# Antibody Fv swaps against Saprospira CcmA

The target is CcmA from Saprospira, an integral membrane protein involved in cell shape determination; the sequence may cover only one domain.

Target sequence: MEENKAIGAKDVCILAQGTIIEGSLETNANIRLEGEVHGTISCGGRLVMAPKSKVMGQINCKEMISEGESKGNVKASALVYLQASAQLKGDIDCERLQVEQGAIFNGQCTMPKDKA

Starting Fv: VH: EVQLQQSGPELVQPGASVKISCKTSGYTFTNYPMHWVKQSHGKSLEWIGGILPKIDLTSYKQSFKDKATLTVDKSSSTAYMELNSLTSEDSAVYYCATGGGLYWGQGTLVTVSA VL: DILLTQSPAILSVSPGERVSFSCRASQSLSIFLHWFQQRINGSPRLLIEYVDIPISGIPSRFSGSGSGTDFTLTINSVESEDIADYYCQQSYNKVKTFGSGTKLEIK

Backbone model:
């Protein structure tokens, strides 16, 4: 049998450590953020915030997995996962929120009601 | 630049203890878990445990609960692992790592002589 | 503890060939599977996190795929600098585990 191709591997936007963006970042791809964004991130997939990464502004994504610091509101269509080092000040709109011990979340989380 | 600098090689006798240090710089030490990993010669990597300095939260692989003790000194941004009751099976390279495995120390060789 | 089984133990390929590394988990990991490279005498190097998210600076020939219990690291066109051991690692639980590793040799 022929080996299956990697799913999703080709569409990742990587913002290396030391990158600073002032403005908007919009992509259909996944994002690995190692730098800083001052403004809006609109990500069609998974936003991974690496250690020491920072966002000041609005985040829109499908999923957010964070080891970094964010200030502003987050709208995710699925999971927001705040790992032990994560700090988030702002409101979260998501379907599922996971918060590890040690993470700091200061704001309100709104999740959809699932009654028809 | 994030750096994890481990203490130098140790040659110790069976039954003794050793304390390995991992001095860090370039990030906020208390915010990130520090993990420790064992690698015996020619063998795979084996996670020992981790510590979150901010709240002194530790976790250990079951096989290391009675072998290893993880501590930190927040004032010096240094993590420590103490290995007790050393046997030849403890001879290995030991690594500290943080940032979800993004940053690793250079390793500390521990040799337990017969 | 979550068991990660890597196969084969040794991969021996010619330069320019496509190679794939297999990692199988004893339970579903969702996306919490990561890949490391370790060259001789070196510290482990994180290549791919969360199945398919490369670390900055990793050559584009490296990619990850999979879900659930079955995961793959692929090198599209192997180069001599890729001679190393490759490990999968899970972060699904508090207790982390590594796979047994696969050694890559170049013919």
């Amino acid at each position: 049998m022929e080996e299956n191709k990697a799913i999703g591997a080709k569409d990742v936007c990587i913002l290396a450590q030391g990158t600073i963006i002032e403005g908007s970042l919009e992509t259909n791809a996944n994002i690995r953020l190692e730098g800083e964004v001052h403004g809006t991130i609109s990500c069609g997939g998974r936003l991974v915030m690496a250690p020491k990464s920072k966002v000041m502004g609005q985040i829109n994504c499908k999923e957010m997995i964070s080891e970094g610091e964010s200030k502003g509101n987050v709208k995710a269509s699925a999971l927001v996962y705040l790992q032990a080092s994560a700090q988030l000040k702002g409101d979260i709109d998501c379907e599922r929120l996971q918060v590890e011990q040690g993470a700091i979340f200061n704001g309100q989380c709104t999740m959809p009601k699932d009654k028809a | 630049e994030v750096q994890l600098q481990q203490s130098g090689p140790e040659l110790v006798q069976p039954g003794a203890s050793v304390k390995i240090s991992c001095k860090t710089s370039g990030y906020t030490f208390t915010n990130y878990p520090m993990h420790w990993v064992k690698q015996s010669h020619g063998k795979s990597l084996e996670w020992i445990g981790g510590i979150l300095p901010k709240i002194d939260l530790t976790s250990y692989k079951q096989s290391f609960k009675d072998k290893a003790t993880l501590t930190v000194d927040k004032s010096s941004s240094t993590a420590y692992m103490e290995l007790n009751s050393l046997t030849s099976e403890d001879s290995a390279v030991y690594y500290c790592a943080t940032g979800g495995g993004l940053y690793w120390g250079q390793g500390t060789l521990v040799t337990v002589s017969a | 503890d979550i068991l990660l089984t890597q196969s084969p133990a040794i991969l021996s390929v010619s330069p320019g060939e496509r190679v794939s590394f297999s990692c199988r988990a004893s339970q579903s990991l969702s996306i919490f599977l990561h890949w490391f490279q370790q060259r001789i005498n070196g510290s482990p190097r994180l290549l791919i996190e969360y199945v398919d998210i490369p670390i900055s600076g990793i050559p584009s020939r490296f990619s990850g795929s999979g879900s659930g219990t079955d995961f793959t690291l692929t090198i599209n066109s192997v180069e001599s600098e890729d001679i190393a051991d490759y490990y999968c690692q899970q972060s699904y639980n508090k207790v982390k585990t590594f796979g047994s590793g696969t050694k890559l040799e170049i013919k």

The site is a face of β-strands edged by loops. On it, the target's hydrophobic Val12, Ile14, Val48 and Ile65 lie among charged Arg32, Arg46 and Glu63. In the starting design, CDR-L2 covers much of this face and reaches target Ala16 and Glu34, while VH meets the loops carrying target Pro51, Lys52, Ala84, Ser85 and Gln101.

Every structure and binding effect described here is a computational prediction, not a measurement. Each variant is made from and compared with the template, the best design so far. Binder residues are marked VH or VL and numbered sequentially along each chain; unmarked residues are the target's.

## VH N31D with VL D52N and V95L

For this triple variant, the predicted result is a loss of binding relative to the template. In CDR-L2, VL Asp52 forms a salt bridge with target Arg46, which neutral asparagine reduces to a hydrogen bond. VH position 31 only grazes the target with either residue, and VL position 95 makes no lasting contact. The lost charge pair is the likeliest cause, though that swap is not tested alone.

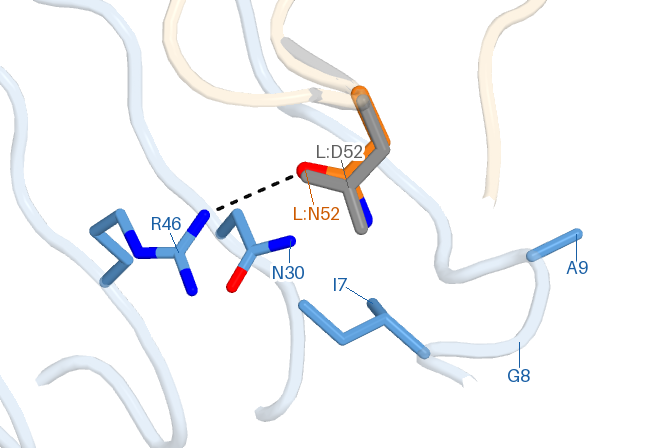
VL D52N near target Ile7, Ala9, Asn30 and Arg46, with the old side chain gray, the new one orange and target residues blue. These views use one predicted model apiece and draw its polar contacts as dashes; a bond that most other predictions lack is treated as absent in the text.

## VL I31F

The VL I31F mutant should bind more avidly than the template. Isoleucine at this CDR-L1 position rests against target Arg46, while phenylalanine also reaches Glu63 and Ile65. The broad ring probably covers more of the strand face, including the nonpolar stems of the charged residues. Nearby, VL Ile53 trades contact with Asn30 for Arg46. This variant becomes the template.

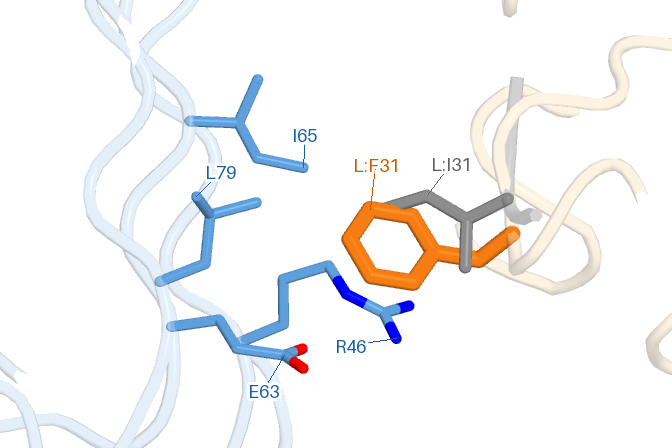
VL I31F with target Arg46, Glu63, Ile65 and Leu79.

## VH G99R

Consider VH G99R, which is predicted to hurt binding badly. VH Gly99, in CDR-H3, just brushes target Pro51 and Glu67. Arginine might seem a natural partner for the glutamate, but the variant has no reliably modelled binding position. A long, charged side chain may be hard to accommodate here.

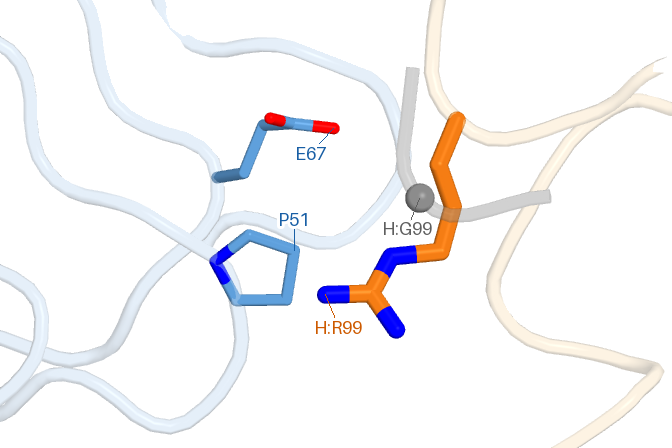
VH G99R beside target Pro51 and Glu67.

## VL I53S

The VL I53S variant is expected to bind far less tightly than the template. VL Ile53, in CDR-L2, lies against target Val12, Arg32 and Arg46. With serine, the complex cannot be placed with confidence. A small polar group presumably fails to cover the valine and the arginine stems.

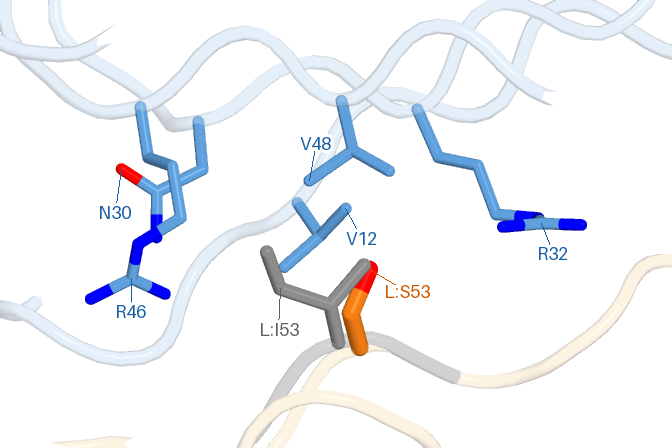
VL I53S among target Val12, Asn30, Arg32, Arg46 and Val48.

## VH N31P

All told, VH N31P makes little difference to predicted binding. VH Asn31, in CDR-H1, skims target Ala84, Ser85 and Gln87. Proline settles against Ser85, but the backbone hydrogen bond from VH Gly26 to Lys52 disappears. The two changes may cancel, and the template keeps asparagine.

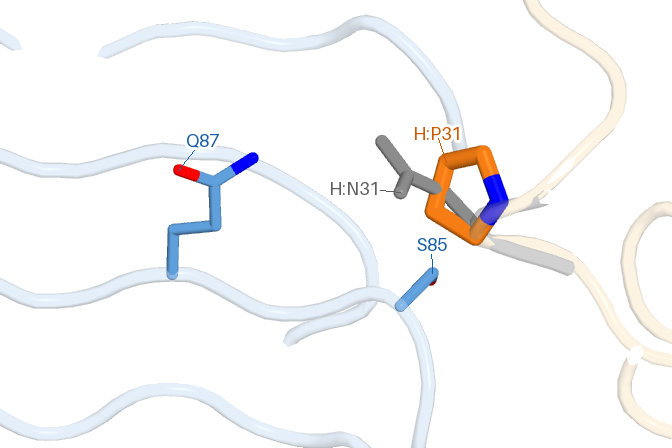
VH N31P near target Ser85 and Gln87.

## VH L57A

For VH L57A, the computed result is rough parity with the template. Shortening this CDR-H2 leucine removes most of its contact with target Gln101. VH Ile55 takes up contact with the same glutamine, which may compensate. The swap is not kept.

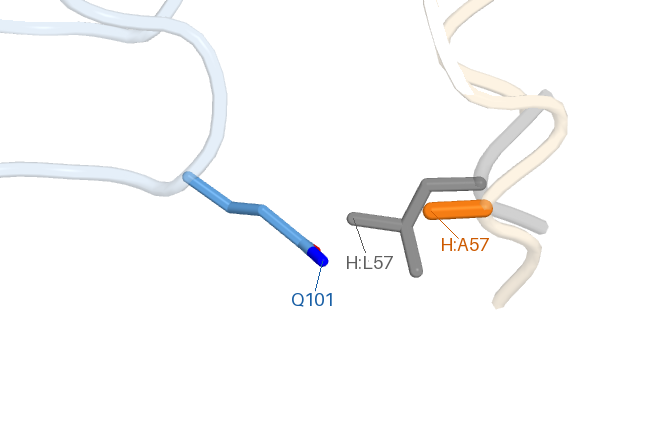
VH L57A beside target Gln101.

## VH G99L

The VH G99L mutant should bind more avidly than the template. Leucine sits against target Pro51, which glycine hardly reaches, and VL Pro54 gains contact with Ile14. Given the arginine result, this spot seems to suit a moderate nonpolar side chain against the proline ring, rather than bulk of any kind. The swap joins the template.

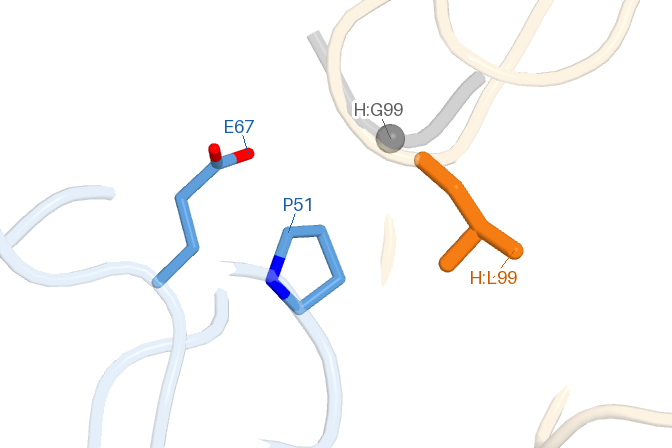
VH G99L beside target Pro51 and Glu67.

## VL Y50R

Take VL Y50R next: it sharply weakens predicted binding. VL Tyr50, in CDR-L2, covers target Val48 and Ile65 and hydrogen-bonds to Gln83. The arginine variant yields no dependable arrangement. It plausibly loses the ring's hydrophobic fit while bringing positive charge near Arg46.

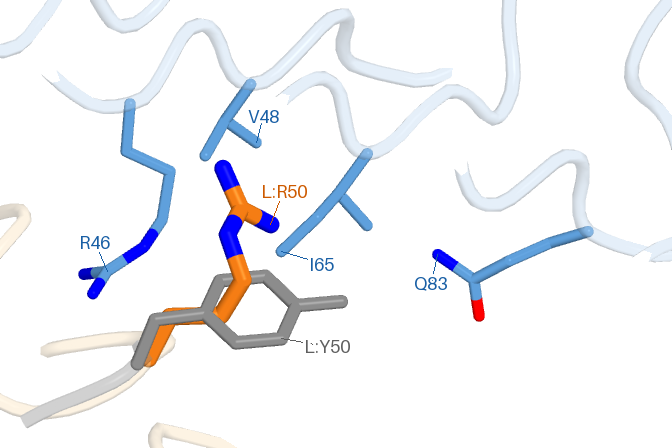
VL Y50R laid onto the template's pose, with target Arg46, Val48, Ile65 and Gln83.

## VH N31E

The VH N31E variant is modelled to bind about as tightly as the template. Like asparagine, glutamate only skirts target Ala84, Ser85 and Gln87, none of which offers an opposite charge. VH Lys54 gains contact with Gly102 without evident benefit, and the template stands.

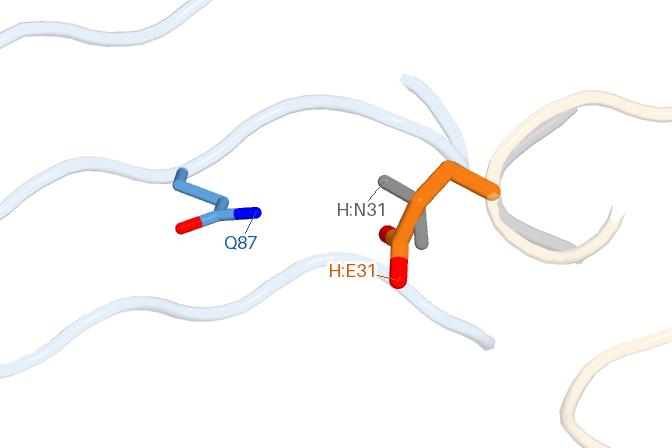
VH N31E near target Gln87.

## VH G101E and L102V with VL I55L

Taken together, these swaps strengthen predicted binding. In CDR-H3, VH position 101 has no stable target contact before or after. VH Leu102 lies against Pro51, whereas valine there only brushes Arg32. In CDR-L2, VL position 55 stays against Arg32. The VH Gly26 hydrogen bond to Lys52 and the VL Ile53 contact with Val12 both drop out.

These contacts do not explain the gain, and no single swap can take the credit. All three enter the template.

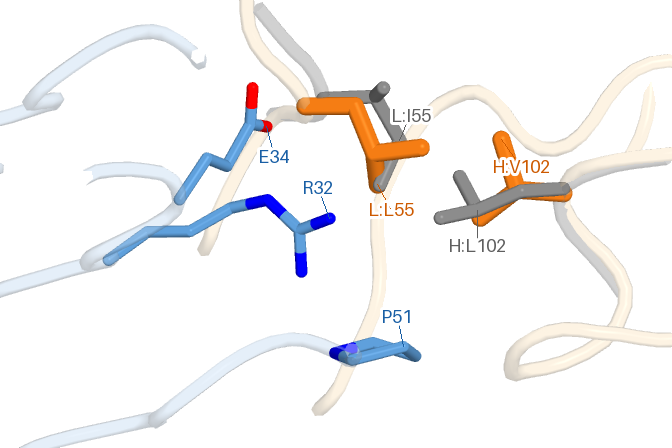
VL I55L and VH L102V with target Arg32, Glu34 and Pro51.

## VL D52K

For VL D52K, the predicted result is a large loss of binding relative to the template. VL Asp52, paired with target Arg46 in the starting design, now rests against Lys10. The lysine variant has no trustworthy docked structure. Repulsion from these basic neighbours is a reasonable inference, consistent with the milder loss in the variant containing neutral VL D52N.

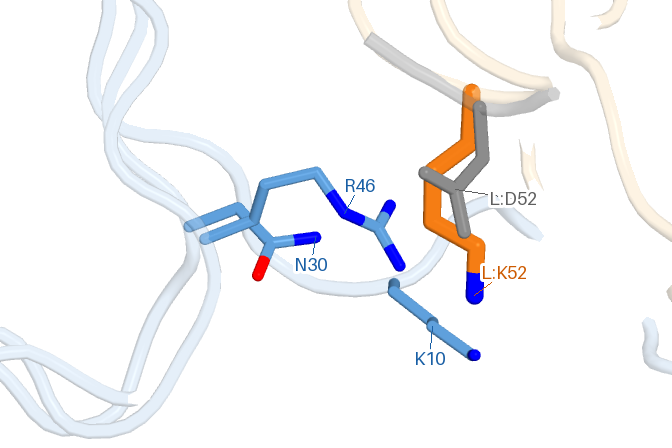
VL D52K laid onto the template's pose, with target Lys10, Asn30 and Arg46.

## VH P33V with VL F31P and L55V

This triple mutant should bind far less avidly than the template. Proline at VL position 31 keeps target Arg46 but gives up Glu63 and Ile65. Valine at VH position 33, in CDR-H1, largely loses Ala84, while VL Val55 still meets Arg32. VL Ile53 also trades Arg46 for Val12. Losing the aromatic ring probably matters, and adding or removing proline may reshape either loop, but the effects cannot be separated.

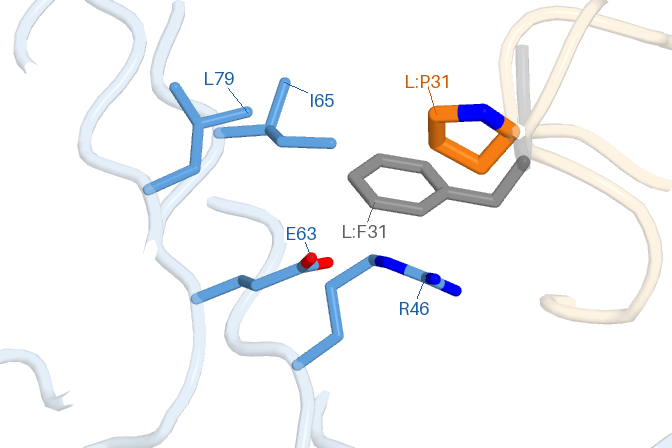
VL F31P with target Arg46, Glu63, Ile65 and Leu79.

## VL S56V

Now consider VL S56V, which is expected to hurt binding. VL Ser56, in CDR-L2, touches target Ala16 and hydrogen-bonds to Glu34 through both backbone and side chain. Valine lies against Ile14, Ala16 and Glu34 but makes neither bond. The added nonpolar contact apparently does not repay the loss of the glutamate's polar partner.

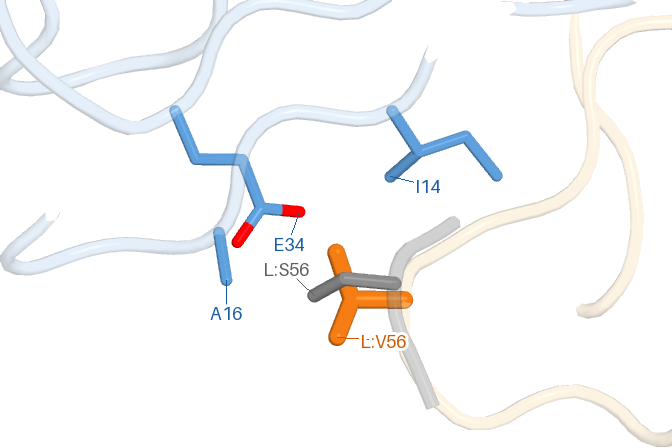
VL S56V with target Ile14, Ala16 and Glu34.

## VL F32Y

The VL F32Y variant is predicted to bind about as tightly as the template. Either ring at this CDR-L1 position rests on target Tyr81, and the added hydroxyl finds no hydrogen bond to the target. VL Ile53 regains Val12 to no clear effect. Phenylalanine stays.

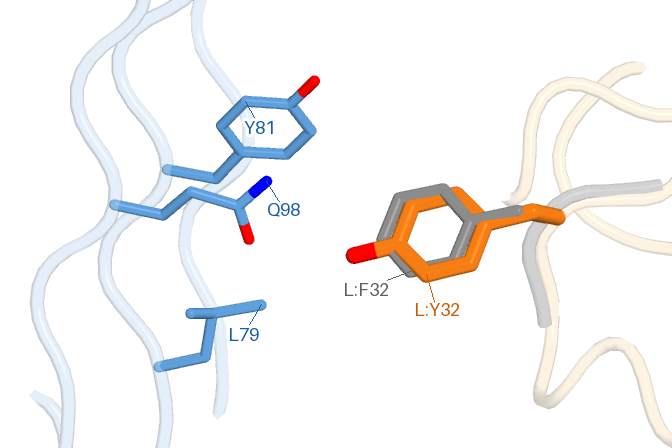
VL F32Y near target Leu79, Tyr81 and Gln98.

## VH L57R with VL F31L and S56M

All told, this variant is computed to bind much more weakly. VH Arg57 keeps contact with target Gln101 and adds a hydrogen bond to it. However, VL Leu31 holds only Ile65, losing Arg46 and Glu63, and VL Met56 touches Ile14 and Ala16 without bonding to Glu34. Elsewhere, VH Pro33 loses Ala84 and VL Ile53 regains Val12. Earlier variants make both VL swaps plausible causes, though neither is isolated here.

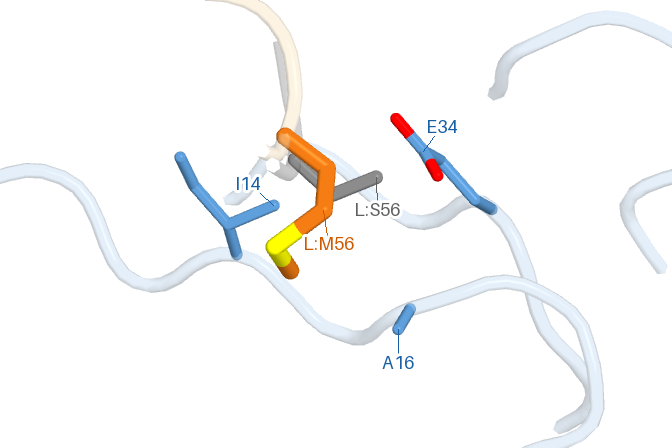
VL S56M with target Ile14, Ala16 and Glu34.

## VL I53N

For VL I53N, the modelled result is a large loss of binding. In this template, VL Ile53 contacts target Asn30, Arg32 and Arg46; with asparagine, no convincing complex emerges. Asparagine is closer to isoleucine in size than serine is, so the two results suggest that nonpolar character matters here.

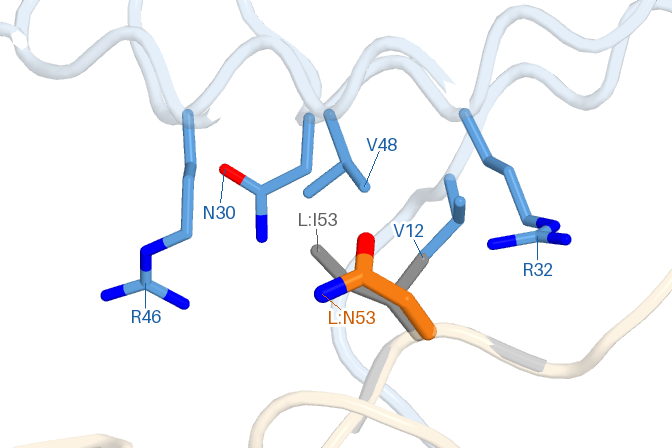
VL I53N laid onto the template's pose, with target Val12, Asn30, Arg32, Arg46 and Val48.

## VH N31D

The VH N31D mutant should bind much as the template does. Both residues merely graze target Ser85, and VL Ile53 regains Val12. The swap is not kept. Although the template has changed, this result suggests that VH N31D is not behind the first variant's loss.

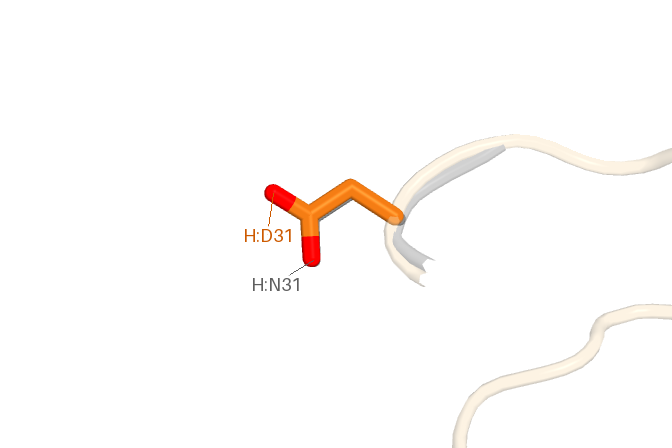
VH N31D, with no target residue close enough to be drawn.

## The resulting design

The best design carries VH G99L, G101E and L102V with VL I31F and I55L. It is predicted to bind far better than the starting Fv, and its interface is modelled with confidence.

Final Fv: VH: EVQLQQSGPELVQPGASVKISCKTSGYTFTNYPMHWVKQSHGKSLEWIGGILPKIDLTSYKQSFKDKATLTVDKSSSTAYMELNSLTSEDSAVYYCATLGEVYWGQGTLVTVSA VL: DILLTQSPAILSVSPGERVSFSCRASQSLSFFLHWFQQRINGSPRLLIEYVDIPLSGIPSRFSGSGSGTDFTLTINSVESEDIADYYCQQSYNKVKTFGSGTKLEIK

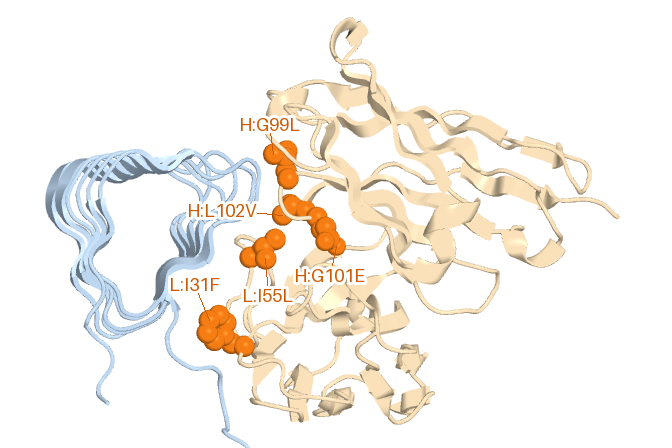
The whole final complex, with the target pale blue, the binder pale orange and side chains that differ from the start as orange spheres.

## What this target wants from a binder

The predictions favor an interface built on CDR-L2. They prefer tyrosine at VL position 50 over target Val48 and Ile65, an acid at VL 52 near Lys10 and Arg46, nonpolar isoleucine at VL 53 against Arg32 and Arg46, and serine at VL 56 to hydrogen-bond with Glu34.

Around that core, they favor an aromatic ring at VL 31 spanning target Arg46, Glu63 and Ile65, and leucine at VH 99 against Pro51. VH Glu101, VH Val102 and VL Leu55 are supported only as a set. The edges are more forgiving: VH 31 accepts proline or either acid, VH 57 accepts alanine, and VL 32 accepts tyrosine, all without predicted gain.

The predictions argue against positive charge at VL 50, VL 52 or VH 99, polar residues at VL 53, smaller side chains at VL 31, and trading the hydrogen bonds of VL Ser56 for hydrophobic bulk.